# Fitting a minibinder to a PTS EIIA domain

A methionine in a loop, next to a second methionine, offers a flexible, oily foothold on our target, a PTS EIIA type-1 domain-containing protein from Liquorilactobacillus. Around it lie more hydrophobic side chains, glutamines and aspartates.

The target sequence: MFNFLKKNKALEVVCPIAGVLTRLEDVNDQVFSTKMMGDGFAVKPAKGVSTIFSPVDGTVVSLPESKHAVGITTEGGVDVLIHVGIDTVQLNGKGFKTFVKQQQKLNAGDALLEFDEAFMSKQKLDMTVMTIFTGGYDKEITLTEDFGTAVSSKSVLLRG

The starting minibinder, 85 residues long: MKKVKAFLTMNLIHNGKERDALLVGFENGERALYFEDEGKYYAKDQKTKELTEISEEEFDNVIDQLEKLYEKGIHKSAKLRLRKR

Predicted structure:
């Protein structure tokens, strides 16, 4: 039984979805690729993979009605945005389901969202999943894996 | 006035209820959540976590800047929903 009484736990970020680790600057959307909303990394989901897991321990602080994104704040005050796909806010929640609620406490690896892969493919949508530090993380991002390689859901990508 | 560079659609809980919010990025690198609740307007700084009640004029200025960015088409991953004019 783990609880949130441990303070100052070093940040650990796990892979939110299996796929190909992709540089944020290579995402096909200028808001993300120029890091206007923060630094981070992306994963192009593997075929047949559609569940997004929390990359961090924390608390859900944002879960918009469009269900395309989740905002999580870690105990250390780092804000992490998980944004699923490009232009997916315009679906108004169609093709998404959530496993979490606002204010829910999470462990890294807990299920967050799922998308309907067949639906998204028919819409010709780019389902690249972005993990973005929107506040409270000032360090240069150094990942445990090289960009362009395959990564597994829940594998550790960043420590500290 | 700070110059808006980008925005994303978000929400948050305020006074026990979900409120639509926009995560706004400014040219100077600052980011804040902007939202309205029962006729009052707020900005929540993402670095300091400070919640500030702001004037309707300041809120409208930010929204007007976002609308211009949206009309230019550079925010395809965002949807502007917070304000009726």

Every structure and binding effect here is computed, not measured.

That methionine is the target's M37, and the binder meets it with L8, L23 and R31. Each variant below is compared with the working design, the best so far, which changes only when mutations are carried forward.

## The strands facing Q102 and the methionines

Is the L12->A/E18->Y variant a weaker or stronger partner for the target? Binder L12, in the first strand, grazes the target's V61 and Q102, while E18, in the second, grazes Q102.

Prediction: much weaker, it appears. The tyrosine rests against Q102, but the alanine keeps no steady contact. Losing leucine's bulk may cost more than the ring adds, though the two effects cannot be separated.

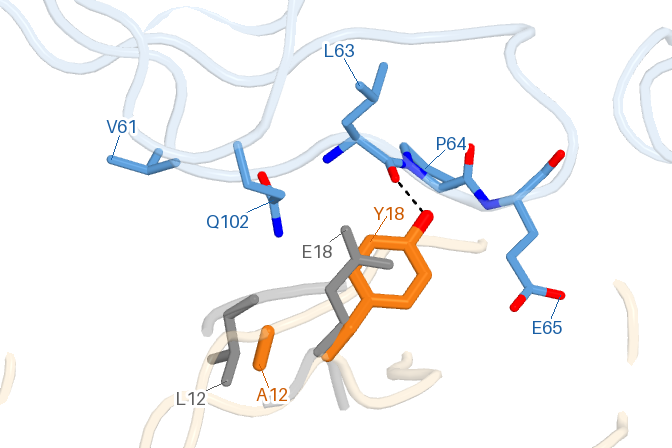
L12->A/E18->Y near the target's V61 and Q102, with old side chains gray, new ones orange and target residues blue. Here and below, any dashes link polar atoms that lie close in one sampled model; the text goes by what most predictions agree on, which may be fewer bonds.

Does V24->K/R31->A make the binder stick better? Second-strand V24 brushes the target's M37. Third-strand R31 lies against the target's M37 and T134 and hydrogen-bonds to both backbones.

Prediction: no, binding gets far worse, and the model cannot place the binder reliably. A charge replacing valine might disturb the fold, and alanine cannot make arginine's bonds, but either explanation is tentative.

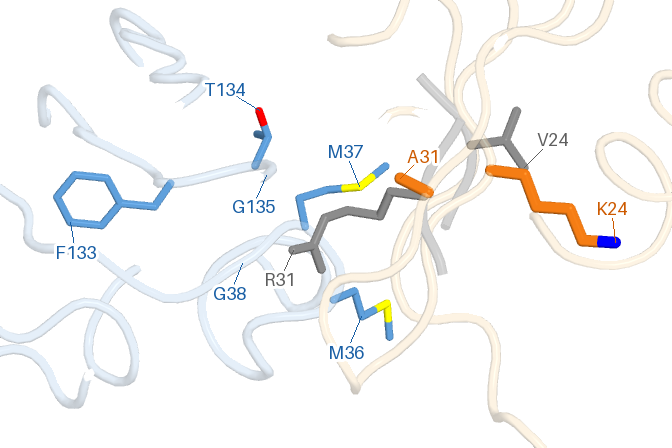
V24->K/R31->A, overlaid on the earlier design's pose, near the target's M37 and T134.

Would L12->I give a stronger or weaker candidate? The leucine has only glancing contact with the target's V61 and Q102.

Prediction: weaker, it seems. Isoleucine skims the same residues, so the contacts offer no explanation. It branches closer to the backbone than leucine does, and may fit the binder's own structure less well.

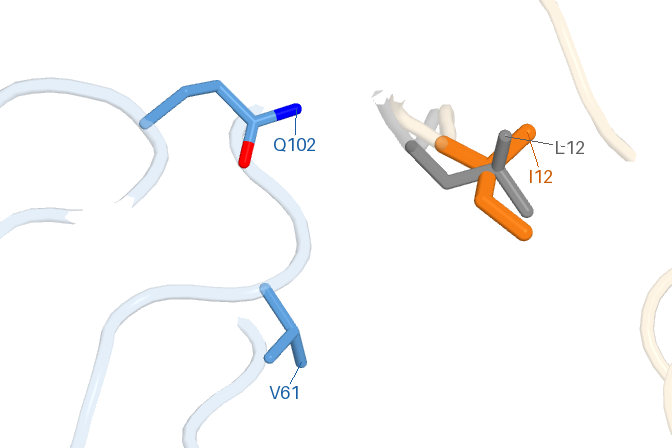
L12->I beside the target's V61 and Q102.

Is A6->P/L23->K a weaker or stronger partner? First-strand A6 sits against the target's V31 and M36, and second-strand L23 against its M37 and T134.

Prediction: much weaker, with no trustworthy binding arrangement. Proline removes a backbone hydrogen-bond donor from a strand, and lysine brings charge to an oily patch. Either could be responsible.

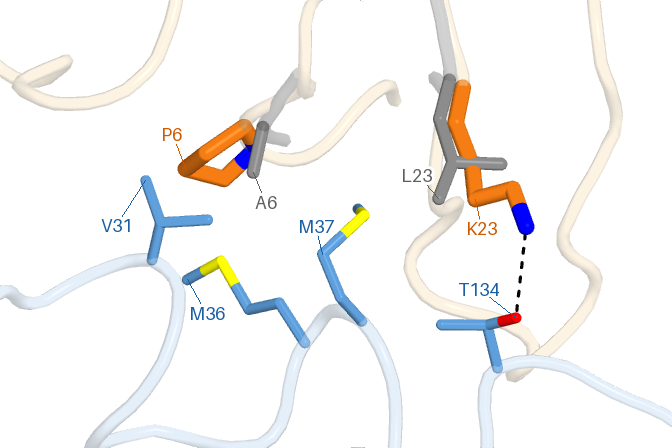
A6->P/L23->K near the target's V31, M36, M37 and T134.

Does R31->S improve binding? It replaces the arginine that bonds to the backbone of the target's M37 and T134.

Prediction: no, binding stays roughly where it was. Serine only brushes T134, and binder S77 loses its bond to the target's D29. Meanwhile, binder A6 gains the target's M37, and binder I74 its Q30 and V31, perhaps compensating. The arginine looks replaceable here, which casts suspicion on V24->K in the earlier pair.

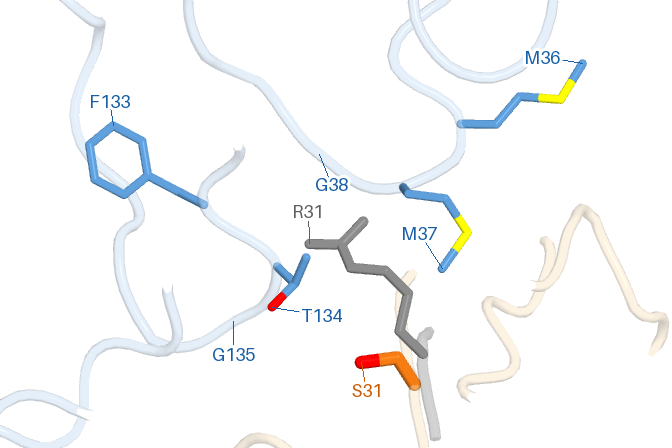
R31->S near the target's M37 and T134.

## The loop by V89 and the first strand

Would K76->P/K79->E be a stronger or weaker candidate? In the binder's late loop, K76 skims the target's D87, V89 and Q90, while K79 leans on V89 and hydrogen-bonds to N92.

Prediction: weaker, it seems. Both replacements make only faint contacts, and the N92 bond disappears. Removing two positive charges and adding a negative one probably suits this region poorly, given the target's nearby D29 and D87.

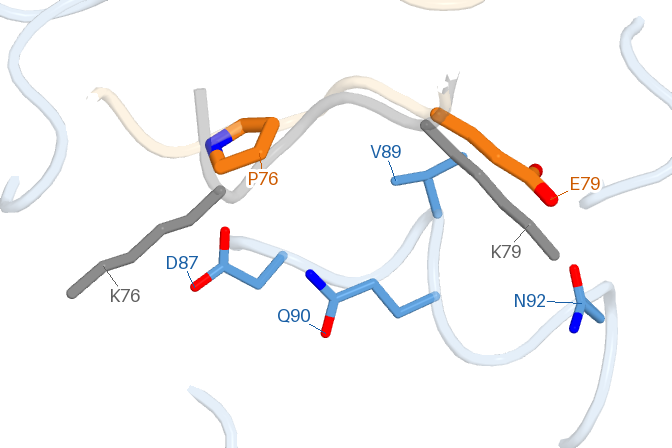
K76->P/K79->E near the target's D87, V89, Q90 and N92.

Is F7->I/L12->Y a weaker or stronger partner? These first-strand residues touch the target lightly, F7 at M37 and L12 at V61 and Q102.

Prediction: far weaker, it appears. Isoleucine still grazes M37, and tyrosine grazes just V61. Binder N11 and Q46 gain contacts, but M10 leaves the target's L81, N11 loses its bond to Q102, and R31 stops packing against T134. The altered shapes may shift the whole strand.

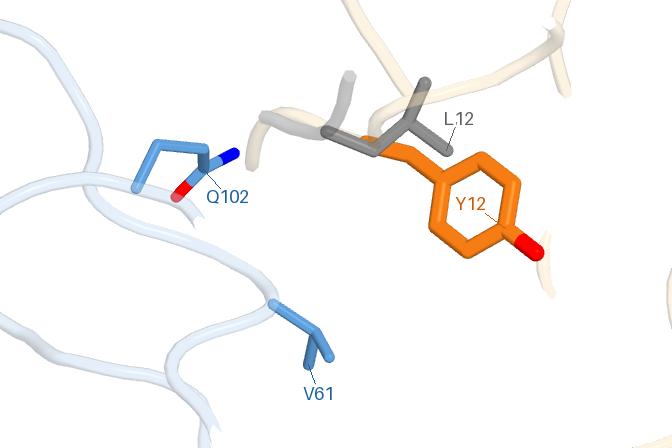
The L12->Y mutation near the target's V61 and Q102.

Does K79->P help the binder stick? On its own, it replaces the lysine that reaches the target's V89 and N92.

Prediction: no, binding is about unchanged. Proline has no lasting contact, and binder S77 loses its bond to the target's D29, but binder K76 forms a salt bridge with the target's D87. That may offset the losses, an option the earlier K76->P/K79->E variant lacks.

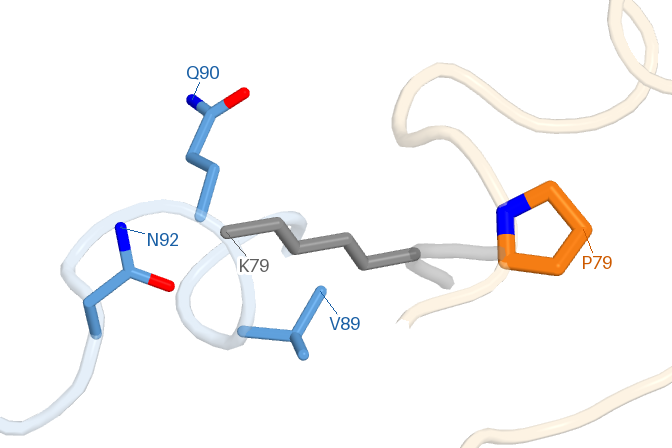
K79->P near the target's V89, Q90 and N92.

Would M10->G/I13->K be a stronger or weaker candidate? Along the first strand, M10 rests on the target's L81, and I13 on its Q102 and Q103.

Prediction: weaker, it seems. Glycine merely skims the target's S62, lysine keeps only Q103, and binder N11 loses its bond to Q102. Reduced hydrophobic cover and a floppier strand are both plausible causes.

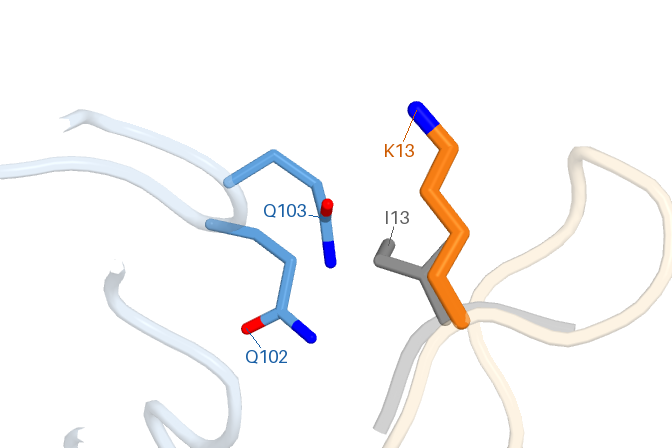
The I13->K mutation beside the target's Q102 and Q103.

## Around D79 and the hydrophobic patch

Is A6->G/Q46->K a weaker or stronger partner? Binder A6 contacts the target's V31 and M36, while loop residue Q46 hovers by its D79, T134, G135 and G136.

Prediction: stronger, it appears, and both mutations enter the working design. Lysine lies along D79 and T134, making a salt bridge with the first and a hydrogen bond with the second. Glycine only grazes the methionines, and binder R31 stops packing against T134. The new charge pair is the likelier source of the gain, although neither mutation is tested alone.

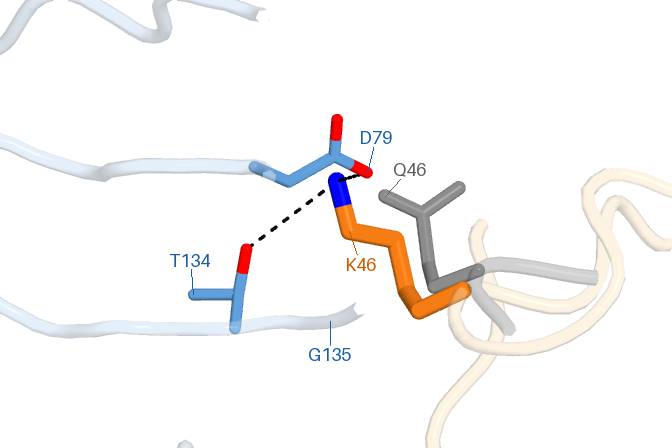
The Q46->K mutation near the target's D79, T134 and G135.

Does I74->L improve binding? This binder loop residue brushes the target's D29, Q30 and V31.

Prediction: no, binding stays about level. Leucine makes no steady contact, and binder K79 slips off the target's Q90. Such marginal contacts probably contribute little in this design.

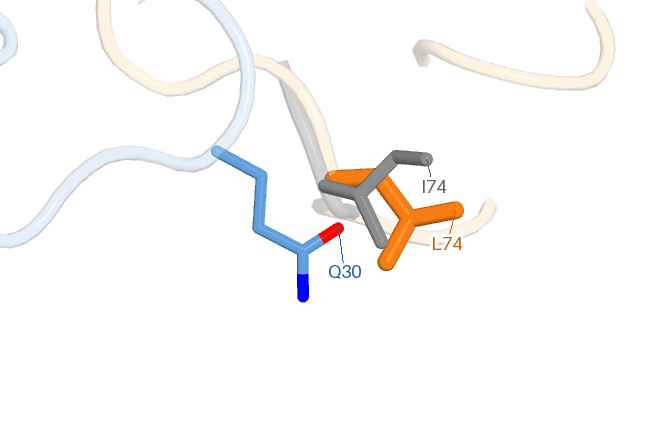
I74->L near the target's Q30.

Would L8->A/M10->I be a stronger or weaker candidate? First-strand L8 nestles against the target's V31, F32 and M37, and M10 against its L81.

Prediction: much weaker, it seems. Alanine retains only M37, and isoleucine just grazes the target's S62, P64 and L81. Binder S77 also loses a bond to the backbone of the target's D87, and binder K79 leaves Q90. Shorter side chains probably leave the hydrophobic patch underfilled.

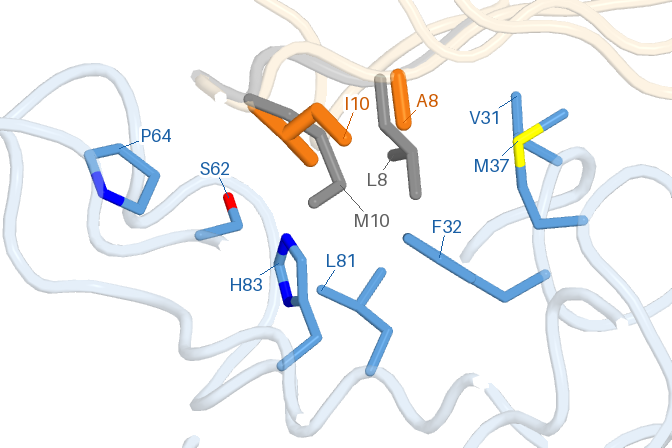
L8->A/M10->I near the target's V31, F32, M37 and L81.

## The rim and the supporting fold

Is L22->Y/A78->P a weaker or stronger partner? Second-strand L22 has no regular target contact, and loop residue A78 now only skims the target's V89.

Prediction: stronger, it appears, so both are carried forward. Proline settles against V89, while tyrosine stays off the target. Binder L8 trades the target's V31 for L81, M10 gains S62 and I74 gains M36, while binder E18 and H75 lose contacts. Proline may stiffen the loop in a useful shape, but tyrosine could also help through the fold.

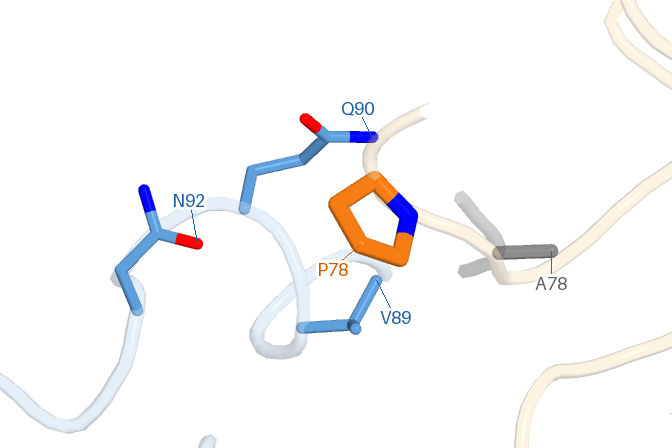
The A78->P mutation near the target's V89, Q90 and N92, with the old binder overlaid on the new pose.

Does R31->Q/K49->N make the binder stick better? Binder R31 bonds to the backbone of the target's M37 and T134. Fifth-strand K49 forms a salt bridge with the target's D79 and bonds to its G77 backbone.

Prediction: no, binding gets far worse. Glutamine still rests on M37 and bonds to the M36 and M37 backbones, but asparagine hardly reaches D79. Binder K46 loses its bond to T134, and L8 and M10 shift their contacts. Since serine was tolerated at 31 earlier, the missing lysine is the leading suspect, though it is not isolated.

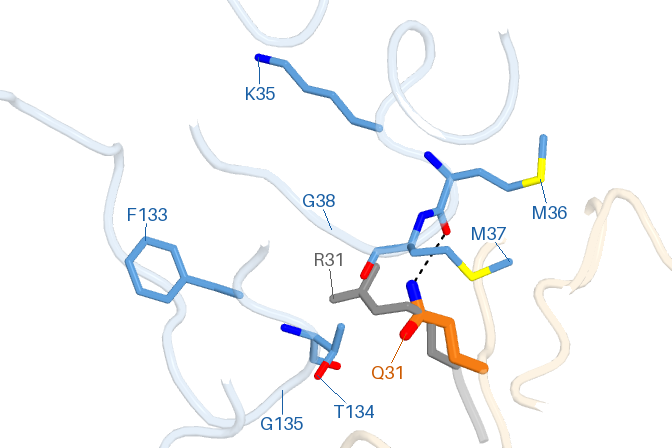
The R31->Q mutation near the target's M36, M37 and T134.

Would L69->A be a stronger or weaker candidate? This leucine sits in the binder's helix, without steady target contact.

Prediction: stronger, it seems, and it joins the working design. Alanine stays off the target too, and the only new contact is between binder R31 and the target's M36. The contacts hardly explain the gain, which may come from a subtle adjustment of the fold.

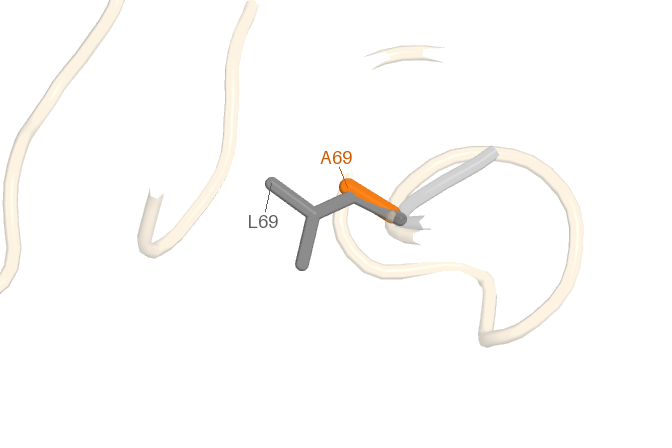
L69->A, with no target residue close enough to be drawn.

Is L12->T a weaker or stronger partner? The leucine still just brushes the target's V61 and Q102.

Prediction: much weaker, it appears. Threonine brushes the same pair. Binder L8 swaps the target's L81 for V31, K46 loses its bond to T134, and I74 leaves Q30, despite new contacts from binder E18 and R81. Every variant replacing L12 fares worse, suggesting that leucine's particular shape supports the binding strand.

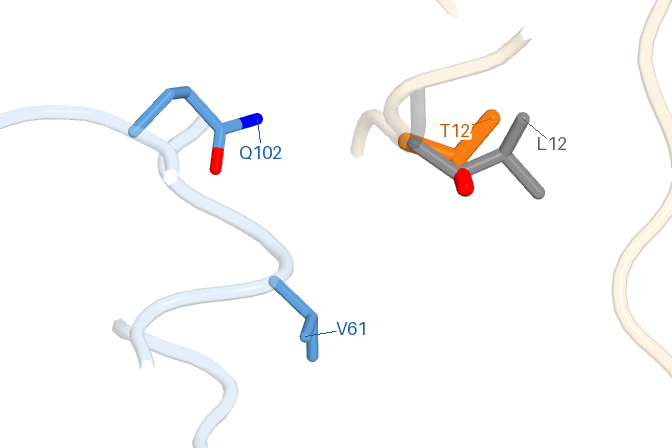
L12->T beside the target's V61 and Q102.

## What this target wants

The best design carries A6->G/L22->Y/Q46->K/L69->A/A78->P. It is predicted to bind far better than the start, and its interface is modelled with confidence.

The final sequence: MKKVKGFLTMNLIHNGKERDAYLVGFENGERALYFEDEGKYYAKDKKTKELTEISEEEFDNVIDQLEKAYEKGIHKSPKLRLRKR

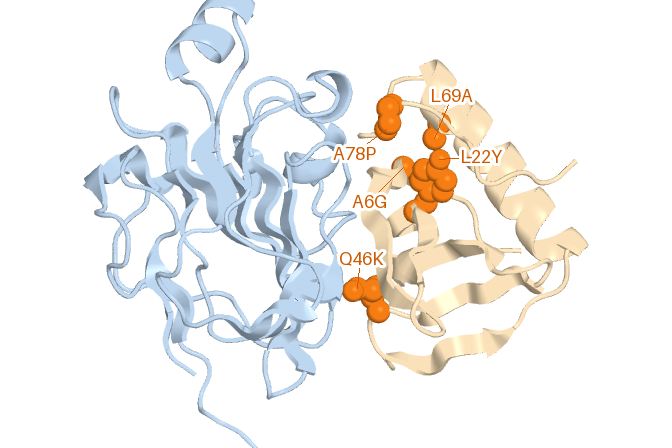
The final complex, with the target pale blue, the binder pale orange and side chains that differ from the start as orange spheres.

The predictions favor substantial hydrophobic side chains at binder positions 8 and 23, covering the target's M37 along with F32, L81 and T134. They favor lysines at binder 46 and 49, both paired with the target's D79. Binder K76 likewise meets the target's D29 and D87, and proline at 78 fits against its V89.

Along the first strand, binder N11 hydrogen-bonds to the target's S62 and L63 backbone, and I13 covers Q102 and Q103. N11 is never mutated, so its importance is untested. Leucine is preferred at binder 12 despite its slight contact, as is alanine over leucine at 69. Binder positions 31, 74 and 79 each tolerate a substitution.

The changes to avoid, judging mostly from paired mutations, are shrinking binder L8 or M10, putting proline at 6, adding charge at 23 or 24, and removing the lysines that face the target's aspartates.